Substitutions in a nanobody against a YezG family immunity protein

Target, a YezG family immunity protein from Paenibacillus: MPRGKTEELYQLIGNKLIGIIPDEWREIYLYAEILPSSRIIYFYFESTTKKELIYSHSIPDIYGVDELIYDRLCEELQAYFVELNKESRGASDDNWTNLTMYLDSSGKFSIDYNYDEVVYNPSEQRTIWKYKVLGLLPKEEFLQEYLDEYLKQ

Starting nanobody: QVQLVETGGGLVQAGGSLRLSCAASGRTESILAMAWFRQAPGTEREFVALITRYGLTFYADSVKGRFVISRDNDKNMAYLQMNSLKSEDTAIYYCGARSLGVLGDPENPEGIAYWGQGTQVTVSS

Predicted complex (target, then binder):
């Protein structure tokens, strides 16, 4: 059923995140960007064992897990968001360009879809997203310049 | 190390119900999730259900709506309530545990760090 596909994808995404995170977590904050020429997926999770937010792509270094397995799981997660984007296409062919997904350890989740054009490069976009979603300030000067320019608007 | 012991298997009529239990002991603080898998003769071990420490659940499509996984963290127990049983549910049911530091899909047996010995479920008629 077409209506059931979106709910199925949400379950597949949640299941995949369980497999990607080799730790106990309380909350996940995920960014997905699906454009014709690019796909970018990353997340942060609140580790209960380490008591800190952990960037998803730091998992291989922090936990010492196999990078090839990690990369495969990430590619499969990306594929689910590509499918979600296809299922979301509107009647006039408009669609979200990026989203933020929140998932807590009890299974409560929400998704904020954004239909605006993505105008920032990936590093700039992530810097802005981390500020808006996580309340984090960049440590490096060139990233701080991205945030400063955004905030002038 | 973690030890897992299943109980509750047996013979039941089609349409009936059965409840499996899995007791965990040892270094249970390292357990991220508890799961049930099953294996019929001549097949590979297949995923049935998983529950995280905070109660988030996942099910195989073949059991969704009929089986309910639960856990009691204080007692280090996981349970599988199996309703509306069918002959194709006949299998050895294994309790499994995912631990800290392990990657892999919940549906993949390779993502399970510890296994129990299994308990037989037979659905007749």
């Amino acid at each position: 059923m077409p209506r059931g596909k979106t709910e199925e994808l949400y379950q597949l995404i949640g299941n995949k995140l369980i497999g990607i995170i080799p730790d106990e977590w309380r909350e996940i904050y995920l960014y997905a960007e699906i454009l014709p020429s690019s796909r970018i997926i990353y997340f942060y999770f609140e580790s209960t064992t380490k008591k800190e937010l952990i960037y998803s792509h730091s998992i291989p270094d922090i936990y010492g897990v196999d990078e090839l397995i990690y990369d495969r799981l990430c590619e499969e997660l990306q594929a689910y968001f590509v499918e979600l984007n296809k299922e979301s296409r509107g009647a006039s062919d408009d669609n979200w360009t990026n989203l933020t997904m929140y998932l807590d350890s009890s299974g409560k989740f929400s998704i904020d879809y954004n239909y605006d054009e993505v105008v920032y490069n990936p590093s700039e976009q992530r810097t802005i997203w981390k500020y808006k979603v996580l309340g984090l300030l960049p440590k490096e000067e060139f990233l701080q310049e991205y945030l400063d320019e955004y905030l002038k608007q | 190390q973690v030890q897992l012991v299943e109980t509750g298997g047996g013979l039941v009529q089609a349409g009936g119900s059965l409840r499996l239990s899995c007791a965990a002991s040892g270094r249970t603080e390292s357990i991220l999730a508890m799961a049930w898998f099953r294996q019929a003769p001549g097949t590979e071990r297949e995923f049935v259900a998983l529950i995280t420490r905070y109660g988030l659940t996942f099910y195989a499509d073949s059991v969704k709506g009929r089986f309910v996984i639960s856990r009691d963290n204080d007692k280090n127990m996981a349970y599988l309530q199996m309703n509306s049983l069918k002959s194709e549910d006949t299998a050895i049911y294994y309790c499994g545990a995912r631990s800290l530091g392990v990657l892999g899909d919940p549906e993949n047996p390779e993502g399970i760090a510890y296994w129990g010995q299994g308990t037989q479920v037979t659905v007749s008629s």

The target site combines helical residues, including Asn15, Lys16, Ile18 and Ile69, with loops around Pro22–Glu24 and Ser105. Numbering runs sequentially along each chain, without an antibody scheme. All structures and outcomes are computed, not measured, with each effect coming from a comparison of predicted interfaces. Substitutions are always in the nanobody and are made on the running best, initially the starting design.

Trial 1. Leu56 in CDR2 rests against target Gly107. What does Leu56Gln do? Prediction: The design ranks far worse and is dropped. No reliable binding pose emerges, so contacts cannot show why, but a polar amide may be a poor replacement for a hydrocarbon side chain here.

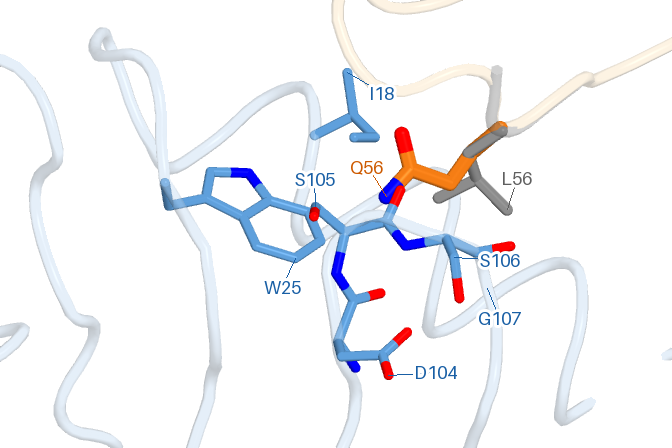
Leu56Gln laid onto the earlier pose near target Ile18, Trp25 and Gly107, with the old side chain gray, the new one orange and target residues blue. Throughout, dashed lines are the polar contacts of just the one model drawn; the text goes by what most predictions agree on, which may be fewer bonds.

Trial 2. Phe58 in CDR2 lies against target Gly14, Asn15 and Ile18. How does Phe58Leu compare? Prediction: Predicted binding is stronger, and this becomes the running best. Leucine keeps the Asn15 and Ile18 contacts, while nanobody Tyr54 and Leu56 gain target Thr48 and Ser106, respectively. Framework Lys64 loses its hydrogen bond to target Gln11. The smaller side chain may let CDR2 settle more comfortably.

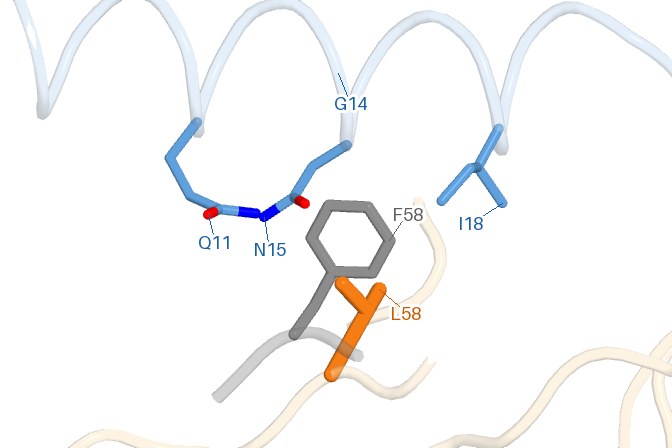
Phe58Leu beside target Gly14, Asn15 and Ile18.

Trial 3. In CDR3, Leu100 touches target Asp23, and Pro106 meets target Asn15 and Ile18. What follows from Leu100Ala with Pro106Leu? Prediction: The pair ranks far worse, with no dependable pose, and is discarded. Lost packing or lost proline rigidity could be responsible, but the two effects cannot be separated.

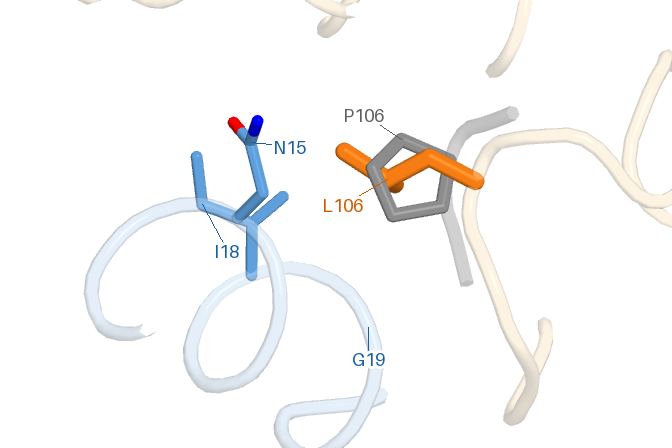
Pro106Leu beside target Asn15, Ile18 and Gly19.

Trial 4. Leu100 sits against the target's acidic Asp23. How does Leu100Lys fare? Prediction: Predicted affinity is lower, so leucine stays. Lysine only grazes target Pro22, Asp23, Glu24 and Thr49. In this design it seems to surrender packing without gaining a salt bridge.

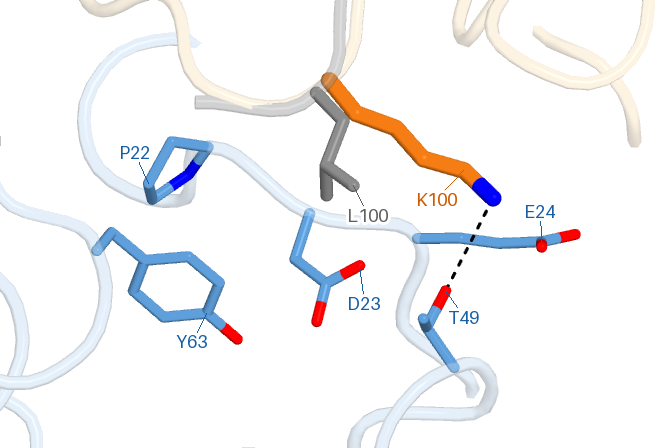
Leu100Lys near target Pro22, Asp23, Glu24 and Thr49.

Trial 5. With Leu100 still against target Asp23, what does Leu100Phe do? Prediction: The variant is predicted to bind far worse and is set aside. Phenylalanine touches target Asp23 and reaches Tyr63, so lost contact is not the explanation. A broad, rigid ring may fit this spot poorly.

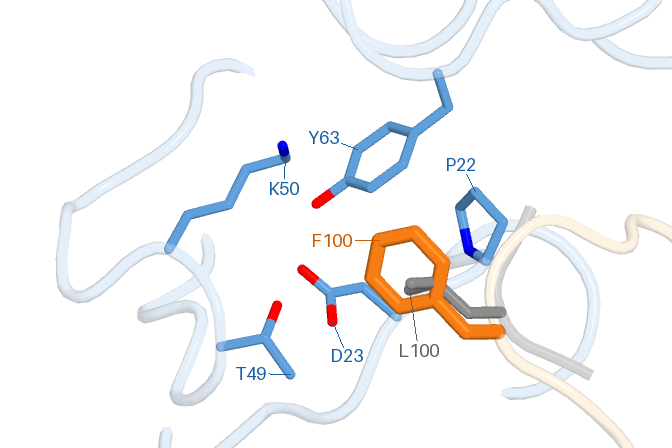
Leu100Phe near target Asp23, Thr49 and Tyr63.

Trial 6. Leu56 now contacts target Ser105, Ser106 and Gly107. What is the effect of Leu56Met? Prediction: Predicted binding is essentially unchanged, and the running best stands. Methionine keeps Gly107 and trades the serines for target Ile18. Nanobody Tyr54 gains a hydrogen bond to target Glu24 but leaves Thr48. Unlike glutamine, methionine preserves the position's hydrophobic character, which probably makes it acceptable.

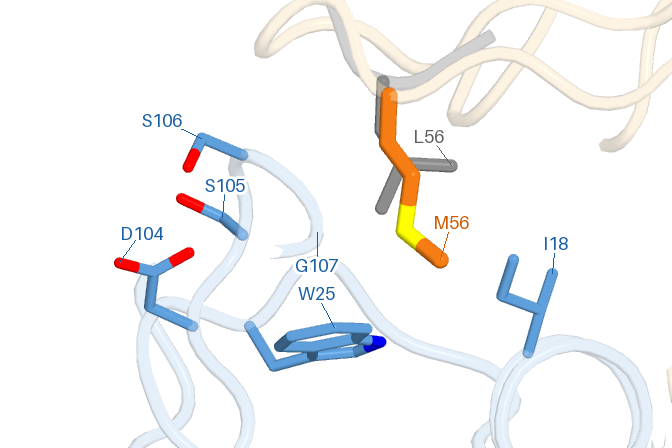
Leu56Met near target Ile18, Ser105, Ser106 and Gly107.

Trial 7. Leu58 leans on target Asn15 and Ile18. How does Leu58Asn rank? Prediction: It ranks worse and is not kept. Asparagine hydrogen-bonds to Asn15 but loses Ile18. Nanobody Tyr54 again exchanges target Thr48 for a bond to Glu24, and nanobody Arg98 bonds to the backbone of target Gly19. These polar gains apparently fail to repay the lost hydrophobic packing.

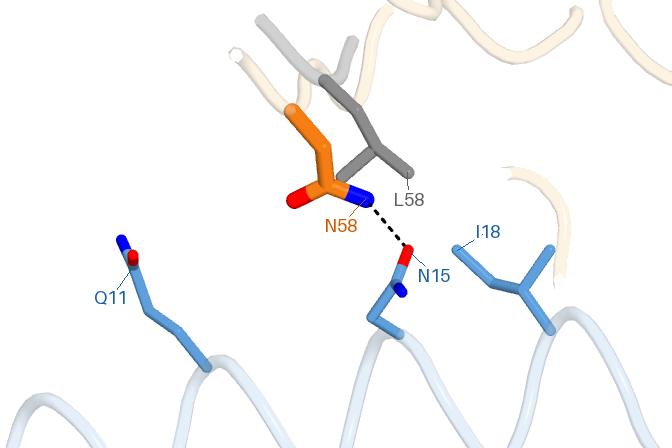
Leu58Asn beside target Gln11, Asn15 and Ile18.

Trial 8. Asp105 in CDR3 forms a salt bridge with target Lys16 and lies near the like-charged target Glu76. What does Asp105Thr bring? Prediction: Predicted binding is reduced, so aspartate remains. Threonine touches Lys16 without pairing with its charge, and nanobody Tyr54 shifts as in trial 7. The salt bridge is probably worth more than relief from the repulsion.

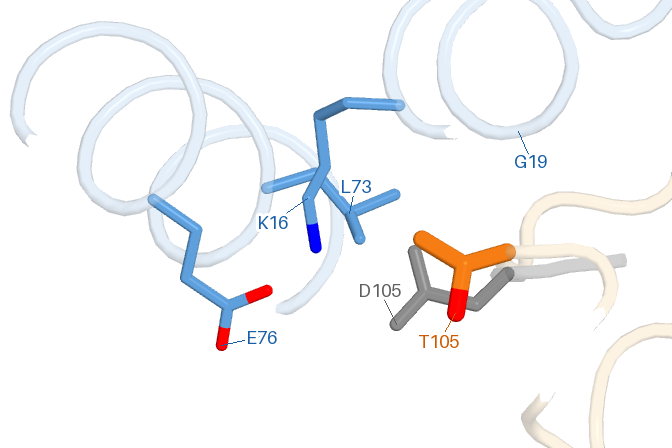
Asp105Thr near target Lys16, Leu73 and Glu76.

Trial 9. Leu56 contacts target Ser105 through Gly107, while Leu103 in CDR3 nestles among target Ile20, Pro22, Val65, Ile69, Tyr70 and Leu73. How does Leu56Met with Leu103Ile fare? Prediction: Predicted affinity is higher, and both substitutions enter the running best. Ile103 keeps the same neighbors, and Met56 meets target Ile18, Trp25, Ser106 and Gly107. Nanobody Thr52 gains target Ile18, Asp105 gains a salt bridge to target Arg72, and Tyr54 leaves target Thr48. Since Leu56Met alone was neutral, isoleucine's shape may suit the hydrophobic patch, but it could need Met56 to help.

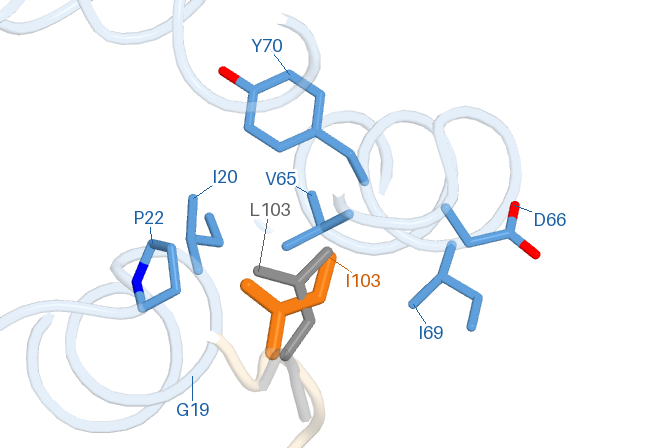
Leu103Ile among target Ile20, Pro22, Val65, Ile69 and Tyr70.

Trial 10. Tyr54 in CDR2 hydrogen-bonds to target Glu24 and lies against it and target Ser105. What happens with Tyr54Gly? Prediction: The design ranks better and becomes the running best. Glycine merely brushes target Ser105 and Ser106, and nanobody Asp105 loses its bridge to target Arg72. The contacts do not explain the gain, though glycine may ease the loop's turn or relieve crowding.

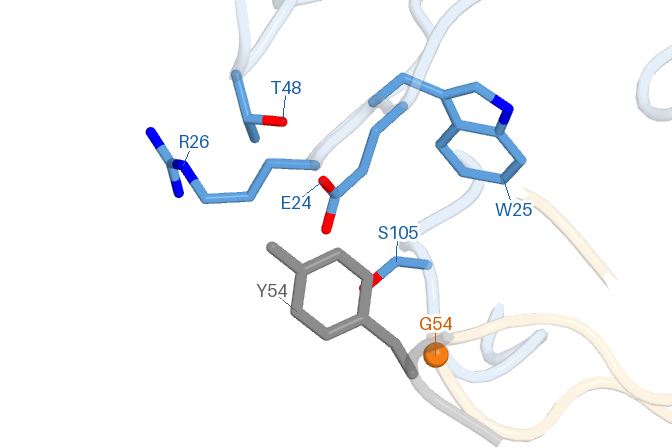
Tyr54Gly near target Glu24, Trp25 and Ser105.

Trial 11. Leu100 now touches target Asp23 and Thr49, while Asn108 in CDR3 has no lasting target contact. What do Leu100Lys and Asn108Ser do together? Prediction: The pair ranks about the same, and neither is adopted. Lys100 hydrogen-bonds to Thr49, perhaps offsetting its lost packing, and Ser108 stays clear of the target.

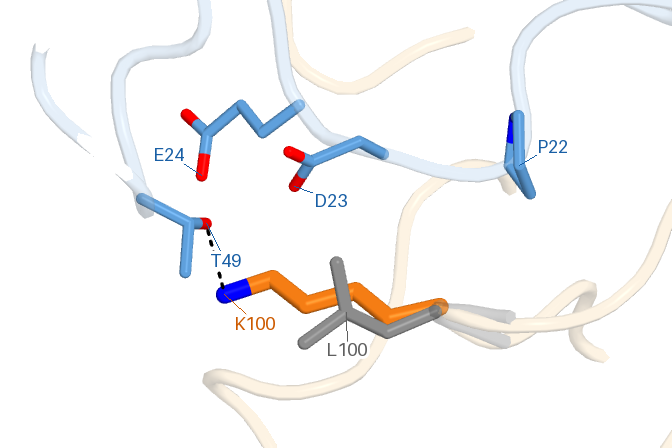
Leu100Lys beside target Asp23, Glu24 and Thr49.

Trial 12. Starting again from Leu100 against target Asp23 and Thr49, what does Leu100Lys do alone? Prediction: Predicted affinity holds level, and leucine is retained. The Thr49 hydrogen bond reappears, so Asn108Ser seems to have mattered little. That bond was absent in trial 4, which may explain why the same substitution was costly in the earlier design.

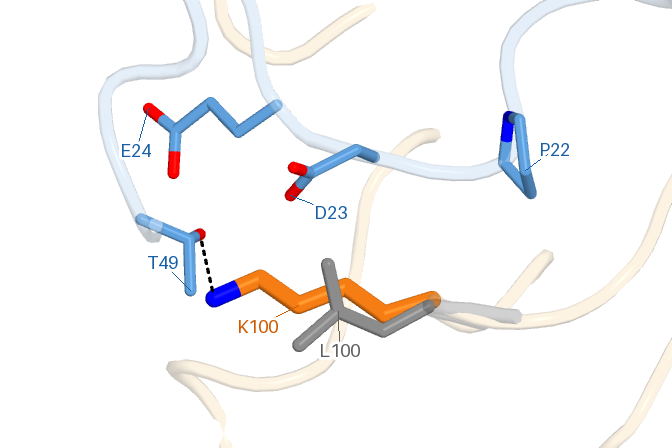
Leu100Lys near target Pro22, Asp23 and Thr49.

Trial 13. Ala113 in CDR3 makes no regular contact with the target. How does Ala113Ser compare? Prediction: Predicted binding is unchanged, and alanine stays. Serine is likewise out of reach, so its hydroxyl presumably has nothing to add.

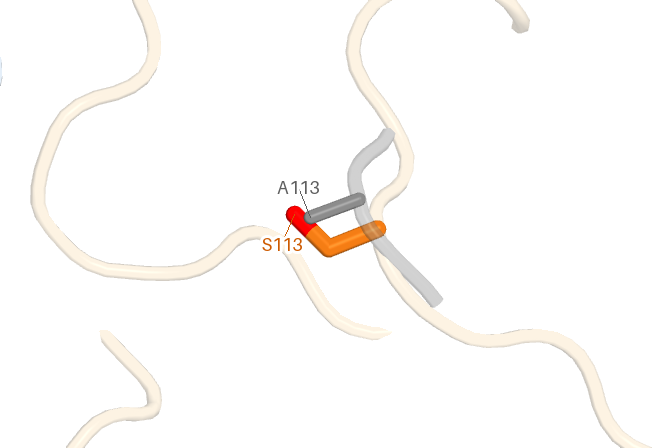
Ala113Ser, with no target residue close enough to draw.

Trial 14. Ala33 in CDR1 has no consistent target partner. What is the effect of Ala33Asp? Prediction: The variant ranks far worse and is dropped, with no trustworthy pose. Contacts offer no explanation. A charge here might be buried near target Ile18 or disturb the nanobody's own loops.

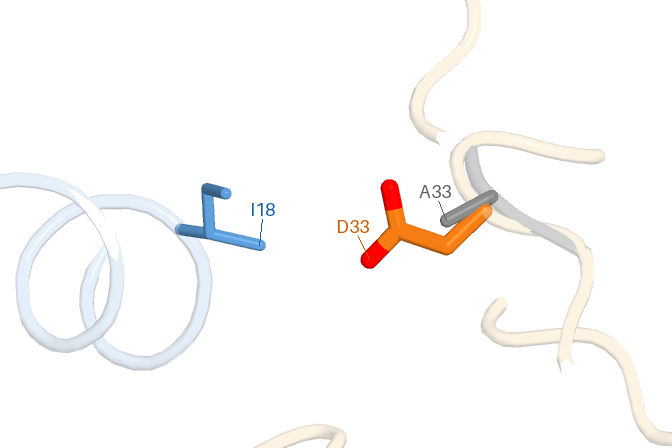
Ala33Asp laid onto the earlier pose, near target Ile18.

Trial 15. Ser99 in CDR3 does not regularly touch the target. How does Ser99Ala fare? Prediction: It ranks about level, leaving the running best in place. Alanine also stays off the target, although nanobody Thr57 gains a backbone hydrogen bond with target Gln11. The serine hydroxyl appears dispensable.

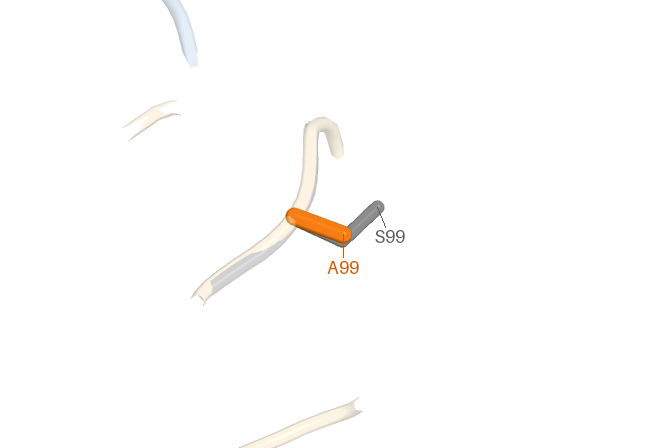
Ser99Ala, with no target residue near enough to show.

Trial 16. Arg53 in CDR2 lies against target Glu24. What does Arg53Gly do? Prediction: Predicted affinity is about the same, and arginine is kept. Glycine loses the contact, and nanobody Pro106 leaves target Asn15. Arginine's starting salt bridge to Glu24 is already absent from the running best, which may be why removing it costs little.

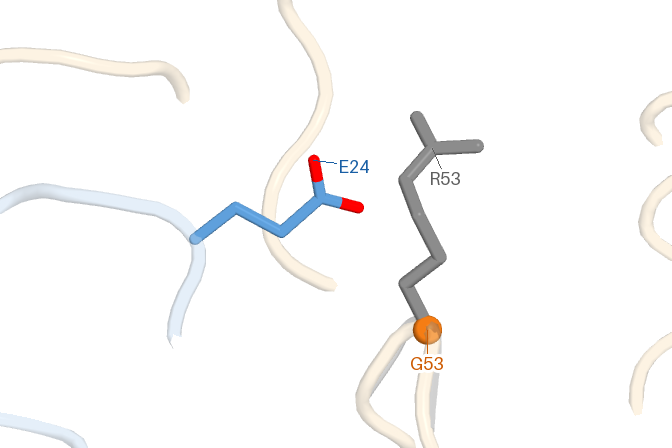
Arg53Gly near target Glu24.

Trial 17. Gly111 in CDR3 has no persistent target contact. How does Gly111Phe rank? Prediction: It ranks much the same and is not carried forward. The ring finds no target partner, probably because it lies away from the interface. Nanobody Asp105 regains its bridge to target Arg72, while Pro106 loses target Asn15.

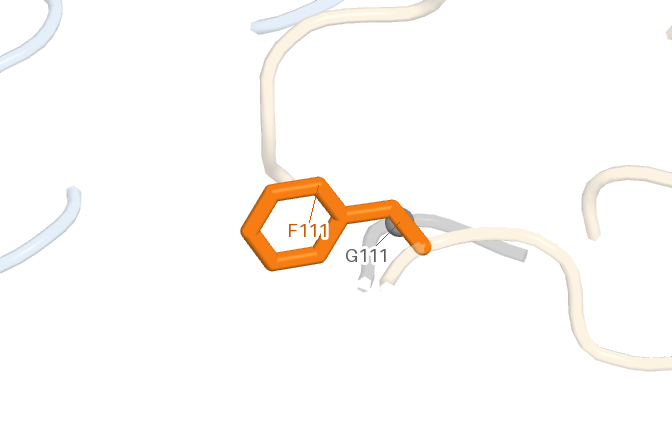
Gly111Phe, with no target residue within drawing range.

The overall best is the trial 10 design, carrying Tyr54Gly, Leu56Met, Phe58Leu and Leu103Ile. It ranks far better than the start, and its interface is predicted with confidence.

Final nanobody: QVQLVETGGGLVQAGGSLRLSCAASGRTESILAMAWFRQAPGTEREFVALITRGGMTLYADSVKGRFVISRDNDKNMAYLQMNSLKSEDTAIYYCGARSLGVIGDPENPEGIAYWGQGTQVTVSS

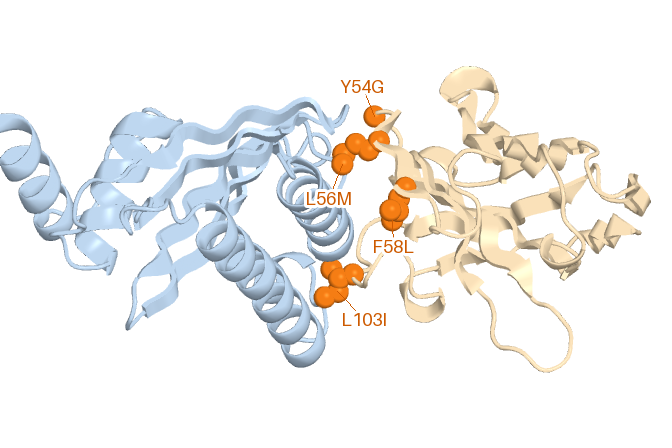
The final complex, with the target pale blue, the nanobody pale orange and side chains that differ from the start as orange spheres.

For this target, the predictions favor aliphatic packing supported by a few polar contacts. In CDR3, nanobody Ile103 occupies the hydrophobic patch around target Ile20, Val65 and Ile69, flanked by backbone hydrogen bonds from Gly101 to target Pro22 and Gly104 to target Gly19. Position 105 favors aspartate opposite target Lys16. Position 100 accepts leucine, or lysine when it can bond to target Thr49. In CDR2, the predictions favor methionine or leucine at 56, leucine at 58 and glycine over tyrosine at 54. Leu32 in CDR1 covers the target's Pro22–Glu24 loop but is untested.

The predictions argue against glutamine at nanobody position 56, asparagine at 58, phenylalanine at 100, threonine at 105, aspartate at 33 and Leu100Ala combined with Pro106Leu. The substitutions tried at 53, 99, 108, 111 and 113 make little predicted difference.